Fitting a nanobody to a DUF3757 protein

How can one binder suit a surface where charged and greasy groups sit side by side? The site on this DUF3757 domain-containing protein from Trinickia mixes arginines and acidic residues, which are costly to strip of water, with prolines and aromatic rings that offer nonpolar surface. All structures and binding effects here are computed predictions, presumably reasonable but never measured.

Target: MPNLNRYVRAVSLLCVIAVGHAEATTLTGIFSGQGRPCWGRLRLTSKTIEWTTPYSACKATAYDVVEQDLKSKAPIASYRLKQRNSACRFPYISVKFDPAYPDYWQLVGYASKKAFEQRKEDGPEQQDQRLECSARKLE

Starting nanobody: EVKLVESGGGLVQPGGSLRLSCAASGSTSSINVMGWYRQTPGKQRDLVADILTASLISYGDSVKGRFTISRDNTKNTVYLQMNSLKPEDTAVYYCYGETWRAVEYWGQGTQVTVSS

Predicted complex (target, then binder):
Amino acid sequence: MPNLNRYVRAVSLLCVIAVGHAEATTLTGIFSGQGRPCWGRLRLTSKTIEWTTPYSACKATAYDVVEQDLKSKAPIASYRLKQRNSACRFPYISVKFDPAYPDYWQLVGYASKKAFEQRKEDGPEQQDQRLECSARKLE
Amino acid sequence: EVKLVESGGGLVQPGGSLRLSCAASGSTSSINVMGWYRQTPGKQRDLVADILTASLISYGDSVKGRFTISRDNTKNTVYLQMNSLKPEDTAVYYCYGETWRAVEYWGQGTQVTVSS
Repeated sequence: MPNLNRYVRAVSLLCVIAVGHAEATTLTGIFSGQGRPCWGRLRLTSKTIEWTTPYSACKATAYDVVEQDLKSKAPIASYRLKQRNSACRFPYISVKFDPAYPDYWQLVGYASKKAFEQRKEDGPEQQDQRLECSARKLE
Repeated sequence: EVKLVESGGGLVQPGGSLRLSCAASGSTSSINVMGWYRQTPGKQRDLVADILTASLISYGDSVKGRFTISRDNTKNTVYLQMNSLKPEDTAVYYCYGETWRAVEYWGQGTQVTVSS
């Protein structure tokens, strides 16, 4: 005798969606440059970036986050500036932390998109296309 | 760990030209910027020019348009072309280099004298 099972009931399981804090970590602060080529400040908010050095004066502008790893021991974030004034020489800016030098952050200004794309290459041509600064984080 | 050696100073008449060179040796991979300062007796060192790349150059106001800084990173050497020299350019010219961590290195200096 064939016996056909019909599904009698779906188990009423309440789906408790564990909403973790999916809020992206956002780097903000005021960074004061060290050394003659780097005197000035980088101000980073959740909406704008502003950076003044002796070489370049980037007025506050919106940005896209093009690279971010803020949970490692060596946090890094990189930004593409959406609008540049004529005195701003850096369409791309990175903010990095090296735990070997815990009192300082590294600020890197890239003179072009190509310079940013080649940022992991470390030859004389790539070094010529960037400004690297040590900075203290004030906030 | 970085050594800077200047050359090319000397005596020149007003309106003349000189070219200074500065070669860096040692642990040069950390050098972020190279440049020139000058000092007259009784005064502080003043910026003449510095260079990171061809697009990231600064000049002192009194030398703009007359002096040109350039760099050859393959030789770790910086050059200062000084044209239209004036008596007020008379000074000891120091090469300097600075790491991205703000450690400064200085050469011994080379005398430039502009006189009739």

Residues are numbered sequentially along each chain, with no antibody scheme. Each trial makes its swaps on the running best.

In the binder's CDR2, D50 hydrogen-bonds to target Y55, and S58 grazes target P54 and Y55. Is D50E+S58T predicted to bind more strongly than the starting design? No, about equally, so neither swap is kept. E50 retains the hydrogen bond and forms a salt bridge with target R36, and both new residues rest against Y55. Binder E104 loses its own bridge to R36, so one charge pair may simply replace another.

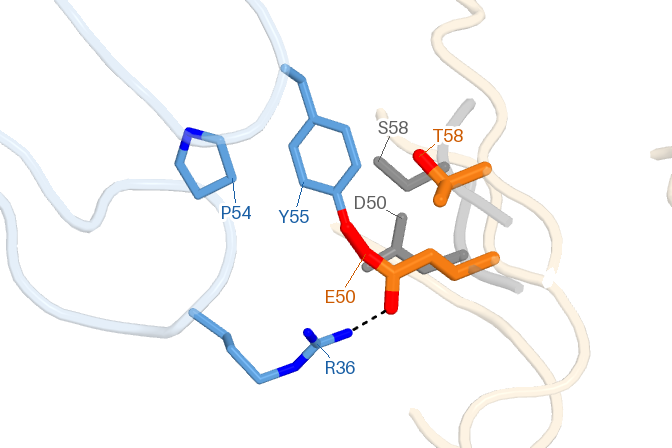
D50E+S58T near target R36, P54 and Y55, with old side chains gray, new ones orange and target residues blue. Here and below, any dashes link polar atoms that lie close in one sampled model; the text counts only contacts that most of the models share.

Binder L56, in CDR2, nestles against target Y55, R89 and F90. Does L56R show enhanced predicted affinity over the running best? No, greatly diminished. No reliable pose emerges, plausibly because a positive charge fits poorly among aromatic rings and beside another arginine.

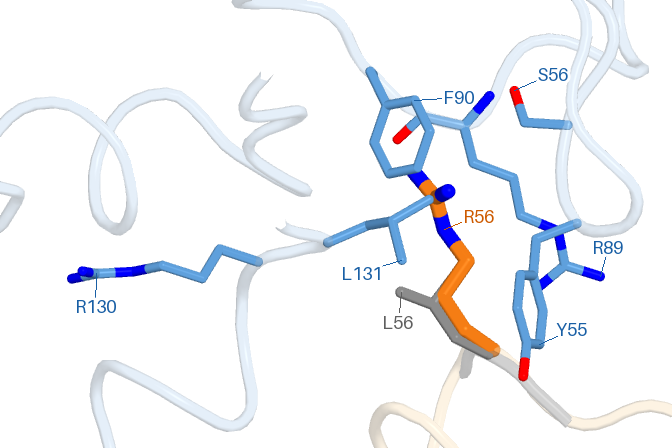
L56R laid onto the earlier design's pose, near target Y55, R89, F90 and L131.

Binder V33, in CDR1, lies against target P37. Would V33L be expected to bind better or worse? Better, and it becomes the running best. Leucine still meets P37, perhaps more snugly with its longer reach. Elsewhere, a hydrogen bond to target D128 passes from binder N73 to the backbone of binder A54, while binder N73 and T74 reach target P124.

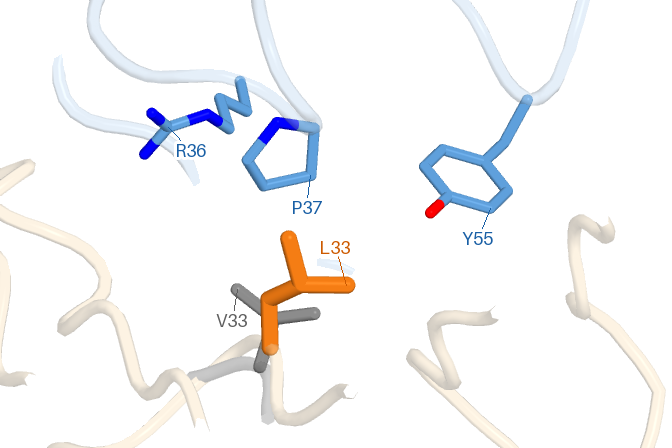
V33L beside target R36, P37 and Y55.

Binder R101, in CDR3, leans on target Y101. Is R101W a stronger predicted binder than the running best? No, weaker. Tryptophan touches target Y101 and Y104, and CDR2 gains hydrogen bonds, but binder N32 loses its bond to target E132, and binder L52 and N73 lose packing. The bulky ring may shift the whole fit.

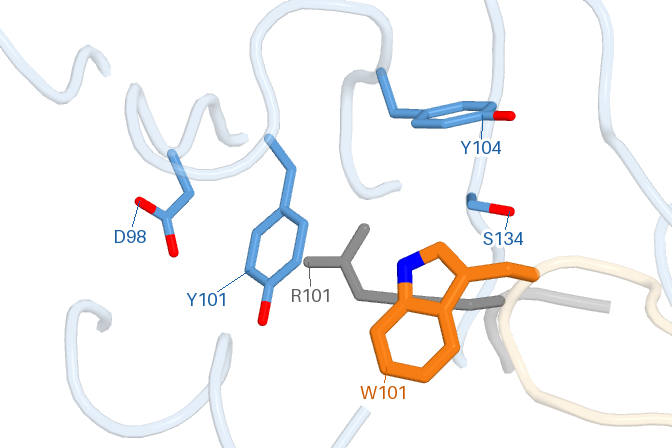
R101W among target D98, Y101, Y104 and S134.

In CDR1, binder S29 skims target Q127, and binder N32 hydrogen-bonds to the backbone of target E132. Does S29D+N32R enhance the computed affinity? Yes, and both swaps are carried forward. R32 keeps the backbone bond, while D29 finds no steady partner. Binder S55 gains a backbone bond to target R89, binder L56 replaces L52 against target L131, and the contacts with target P124 disappear. Neither swap can be credited alone.

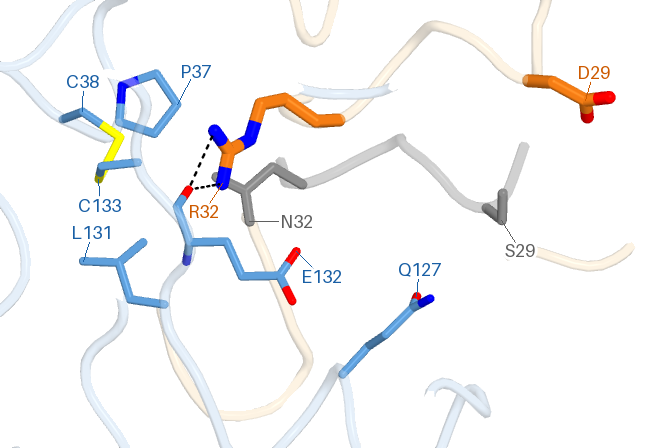
S29D+N32R near target P37, Q127, L131 and E132.

Binder L33 rests on target P37. If I were ordering L33A, should I expect better or worse binding? Worse; predicted binding drops. Alanine still touches P37, but despite some new packing elsewhere, binder L52 leaves that proline and binder Y96 loses its hydrogen bond to target R36. The larger leucine probably supports the surrounding fit.

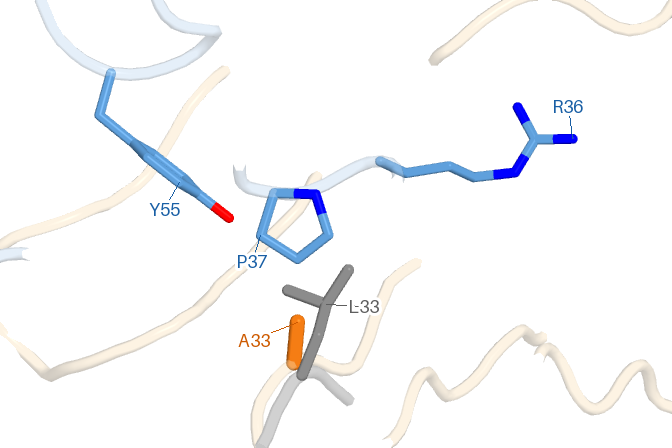
L33A beside target R36, P37 and Y55.

Binder Y96, in CDR3, both lies against target R36 and hydrogen-bonds to it. Is Y96W modelled as a stronger binder? No, far weaker. Tryptophan keeps the packing without the bond, suggesting that the tyrosine hydroxyl matters or that the larger ring fits badly.

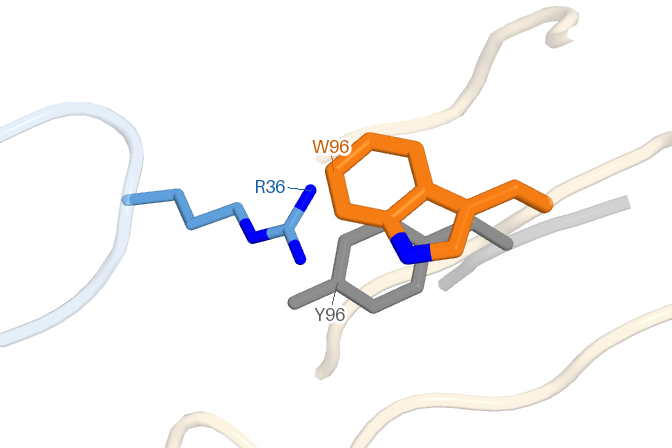
Y96W next to target R36.

In CDR2, binder A54 and I57 make only glancing contact with target D128 and Y55, respectively. Does A54G+I57S show enhanced predicted affinity? No, sharply diminished. G54 has no stable contact, and S57 only brushes target Y55 and R89. The contacts do not explain so large a loss, though these smaller residues might loosen the loop.

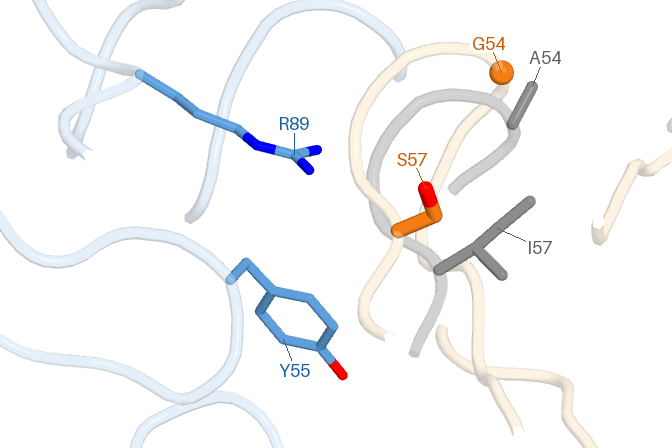
A54G+I57S near target Y55 and R89.

Binder L56 now sits against target Y55, R89 and L131. Is L56P expected to bind better or worse than the running best? Far worse, with no dependable pose. Proline has less reach than leucine and constrains the backbone, so it may both vacate this patch and distort CDR2.

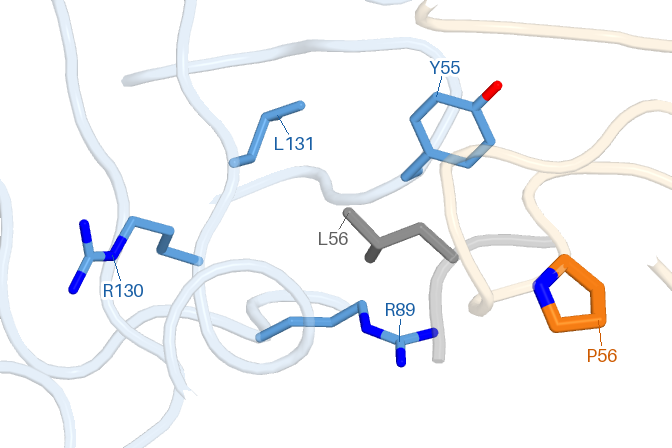
L56P laid onto the earlier design's pose, near target Y55, R89, R130 and L131.

Binder A102, in CDR3, just reaches target G35. Is A102V predicted to be a stronger binder? No, about equivalent, so alanine stays. Valine settles against target Q34 and G35, but covering this polar stretch of loop presumably earns little.

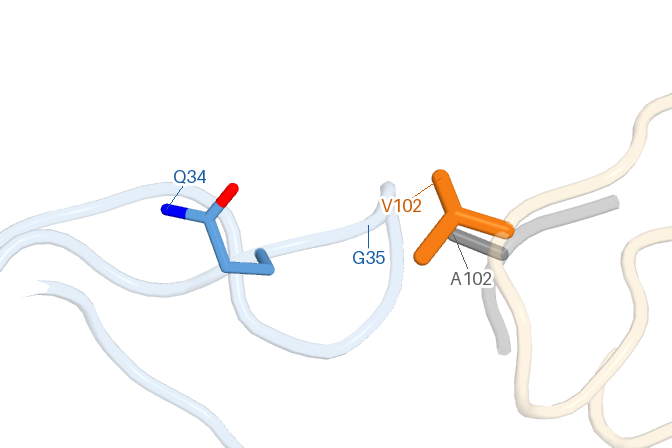
A102V beside target Q34 and G35.

Binder E98, in CDR3, lies along target G35 and R36 and hydrogen-bonds to the R36 backbone. Does E98Q enhance the modelled affinity? No, it falls steeply, and no trustworthy pose remains. Glutamine is nearly the same size but neutral, so the negative charge probably matters, both for accepting the backbone bond and for complementing the arginine.

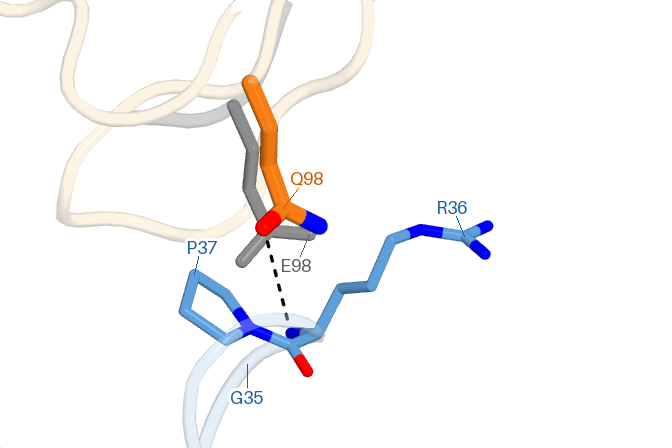
E98Q near target G35, R36 and P37.

Binder L56 still contacts target Y55, R89 and L131. If I were ordering L56F, should I expect better or worse binding? Better; predicted binding improves, and the swap is kept. Phenylalanine holds those partners and adds target F90 and R130, while binder S55 settles against target D128. A broad, uncharged ring likely fills this patch better than leucine, without arginine's charge or proline's constraint.

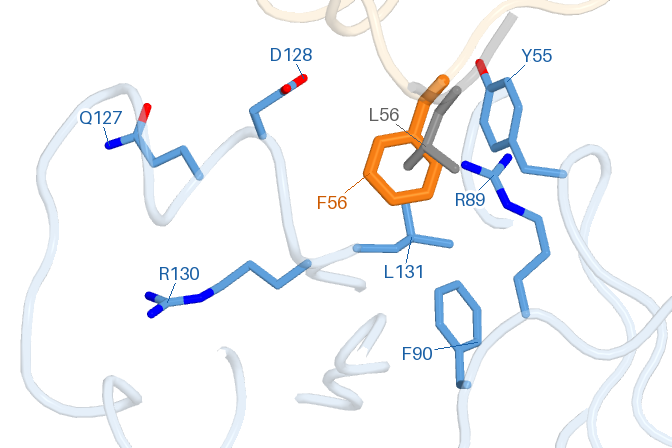
L56F among target Y55, R89, F90, R130 and L131.

Binder T53, in CDR2, touches target D128 and hydrogen-bonds to it. Is T53P a stronger predicted binder than the running best? No, weaker. Proline only skims target Q127 and D128, and binder S55 also loses hydrogen bonds to D128. With no hydroxyl or backbone NH to donate, proline seems to unsettle the network around this aspartate.

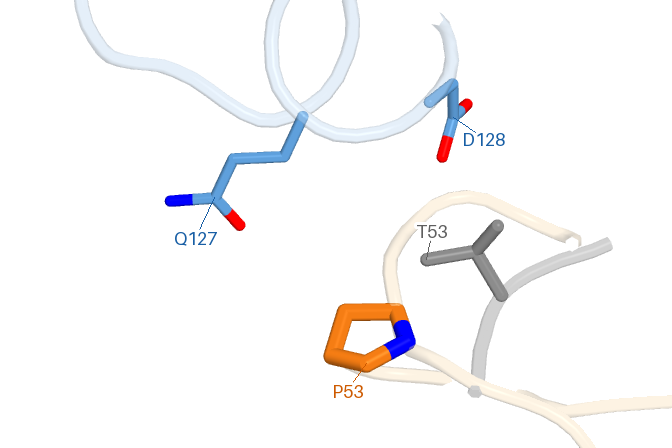
T53P beside target Q127 and D128.

Binder S58 makes only faint contact with target P54 and Y55. Does S58I show enhanced computed affinity? Yes, and it joins the running best. Isoleucine presses against both rings, probably burying nonpolar surface that serine leaves open. The earlier threonine, which came with D50E, packed only against Y55.

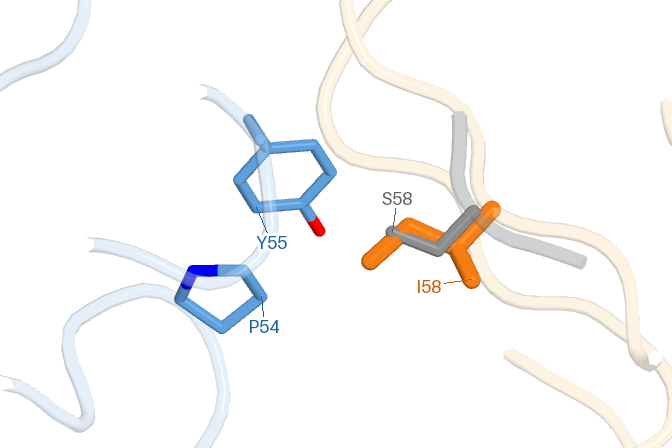
S58I next to target P54 and Y55.

Binder A102 now rests against target Q34. In this setting, is A102V expected to bind better or worse? Neither; it is about the same and is not kept. Valine again meets target Q34 and G35, and the extra contact again appears to be worth little.

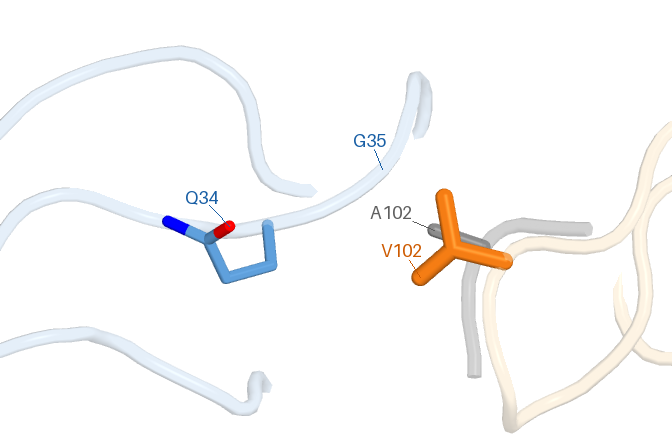
A102V with target Q34 and G35.

Binder T53 retains its packing and hydrogen bond with target D128. Is T53V modelled as a stronger binder? No, weaker. Valine touches D128 without bonding to it, and binder S55 loses its packing there. Since valine resembles threonine with a methyl in place of the hydroxyl, the hydroxyl is probably what counts.

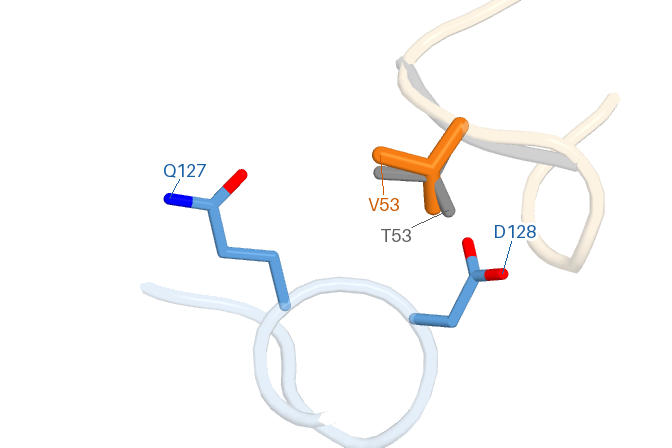
T53V beside target Q127 and D128.

Which design comes out best overall? It is S29D+N32R+V33L+L56F+S58I, predicted to bind far better than the start, with a confidently modelled interface.

Final nanobody: EVKLVESGGGLVQPGGSLRLSCAASGSTDSIRLMGWYRQTPGKQRDLVADILTASFIIYGDSVKGRFTISRDNTKNTVYLQMNSLKPEDTAVYYCYGETWRAVEYWGQGTQVTVSS

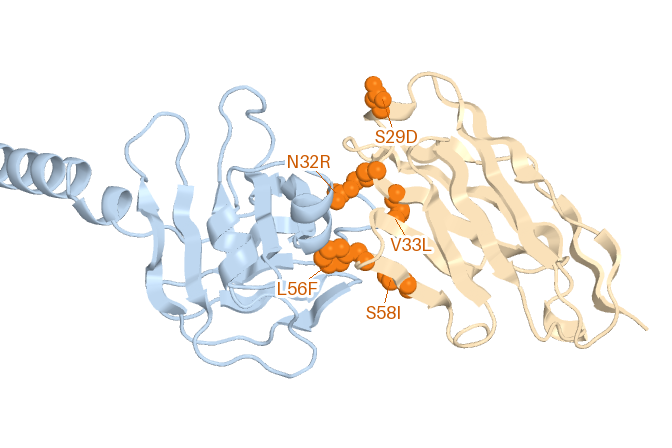
The final complex, with the target pale blue, the binder pale orange and side chains that differ from the start as orange spheres.

What does this target want from a binder? The predictions favor substantial nonpolar side chains over its rings: phenylalanine at binder position 56 against target Y55, F90 and their neighbors, isoleucine at 58 over target P54 and Y55, and leucine at 33 on target P37. They also favor well-matched polar partners for its charges. Binder Y96 and the acidic E98 engage target R36 alongside binder Y37 and E104, while the hydroxyl of binder T53 joins A54 and S55 around target D128. Binder D29 and R32 are supported only as a pair.

The predictions disfavor arginine at binder position 56, proline at 53 or 56, tryptophan at 96 or 101, and shrinking 33, or 54 and 57 together. Even swaps that preserve shape are costly when they remove the charge at 98 or the hydroxyl at 53, and added contact alone, as at 102, need not improve predicted binding.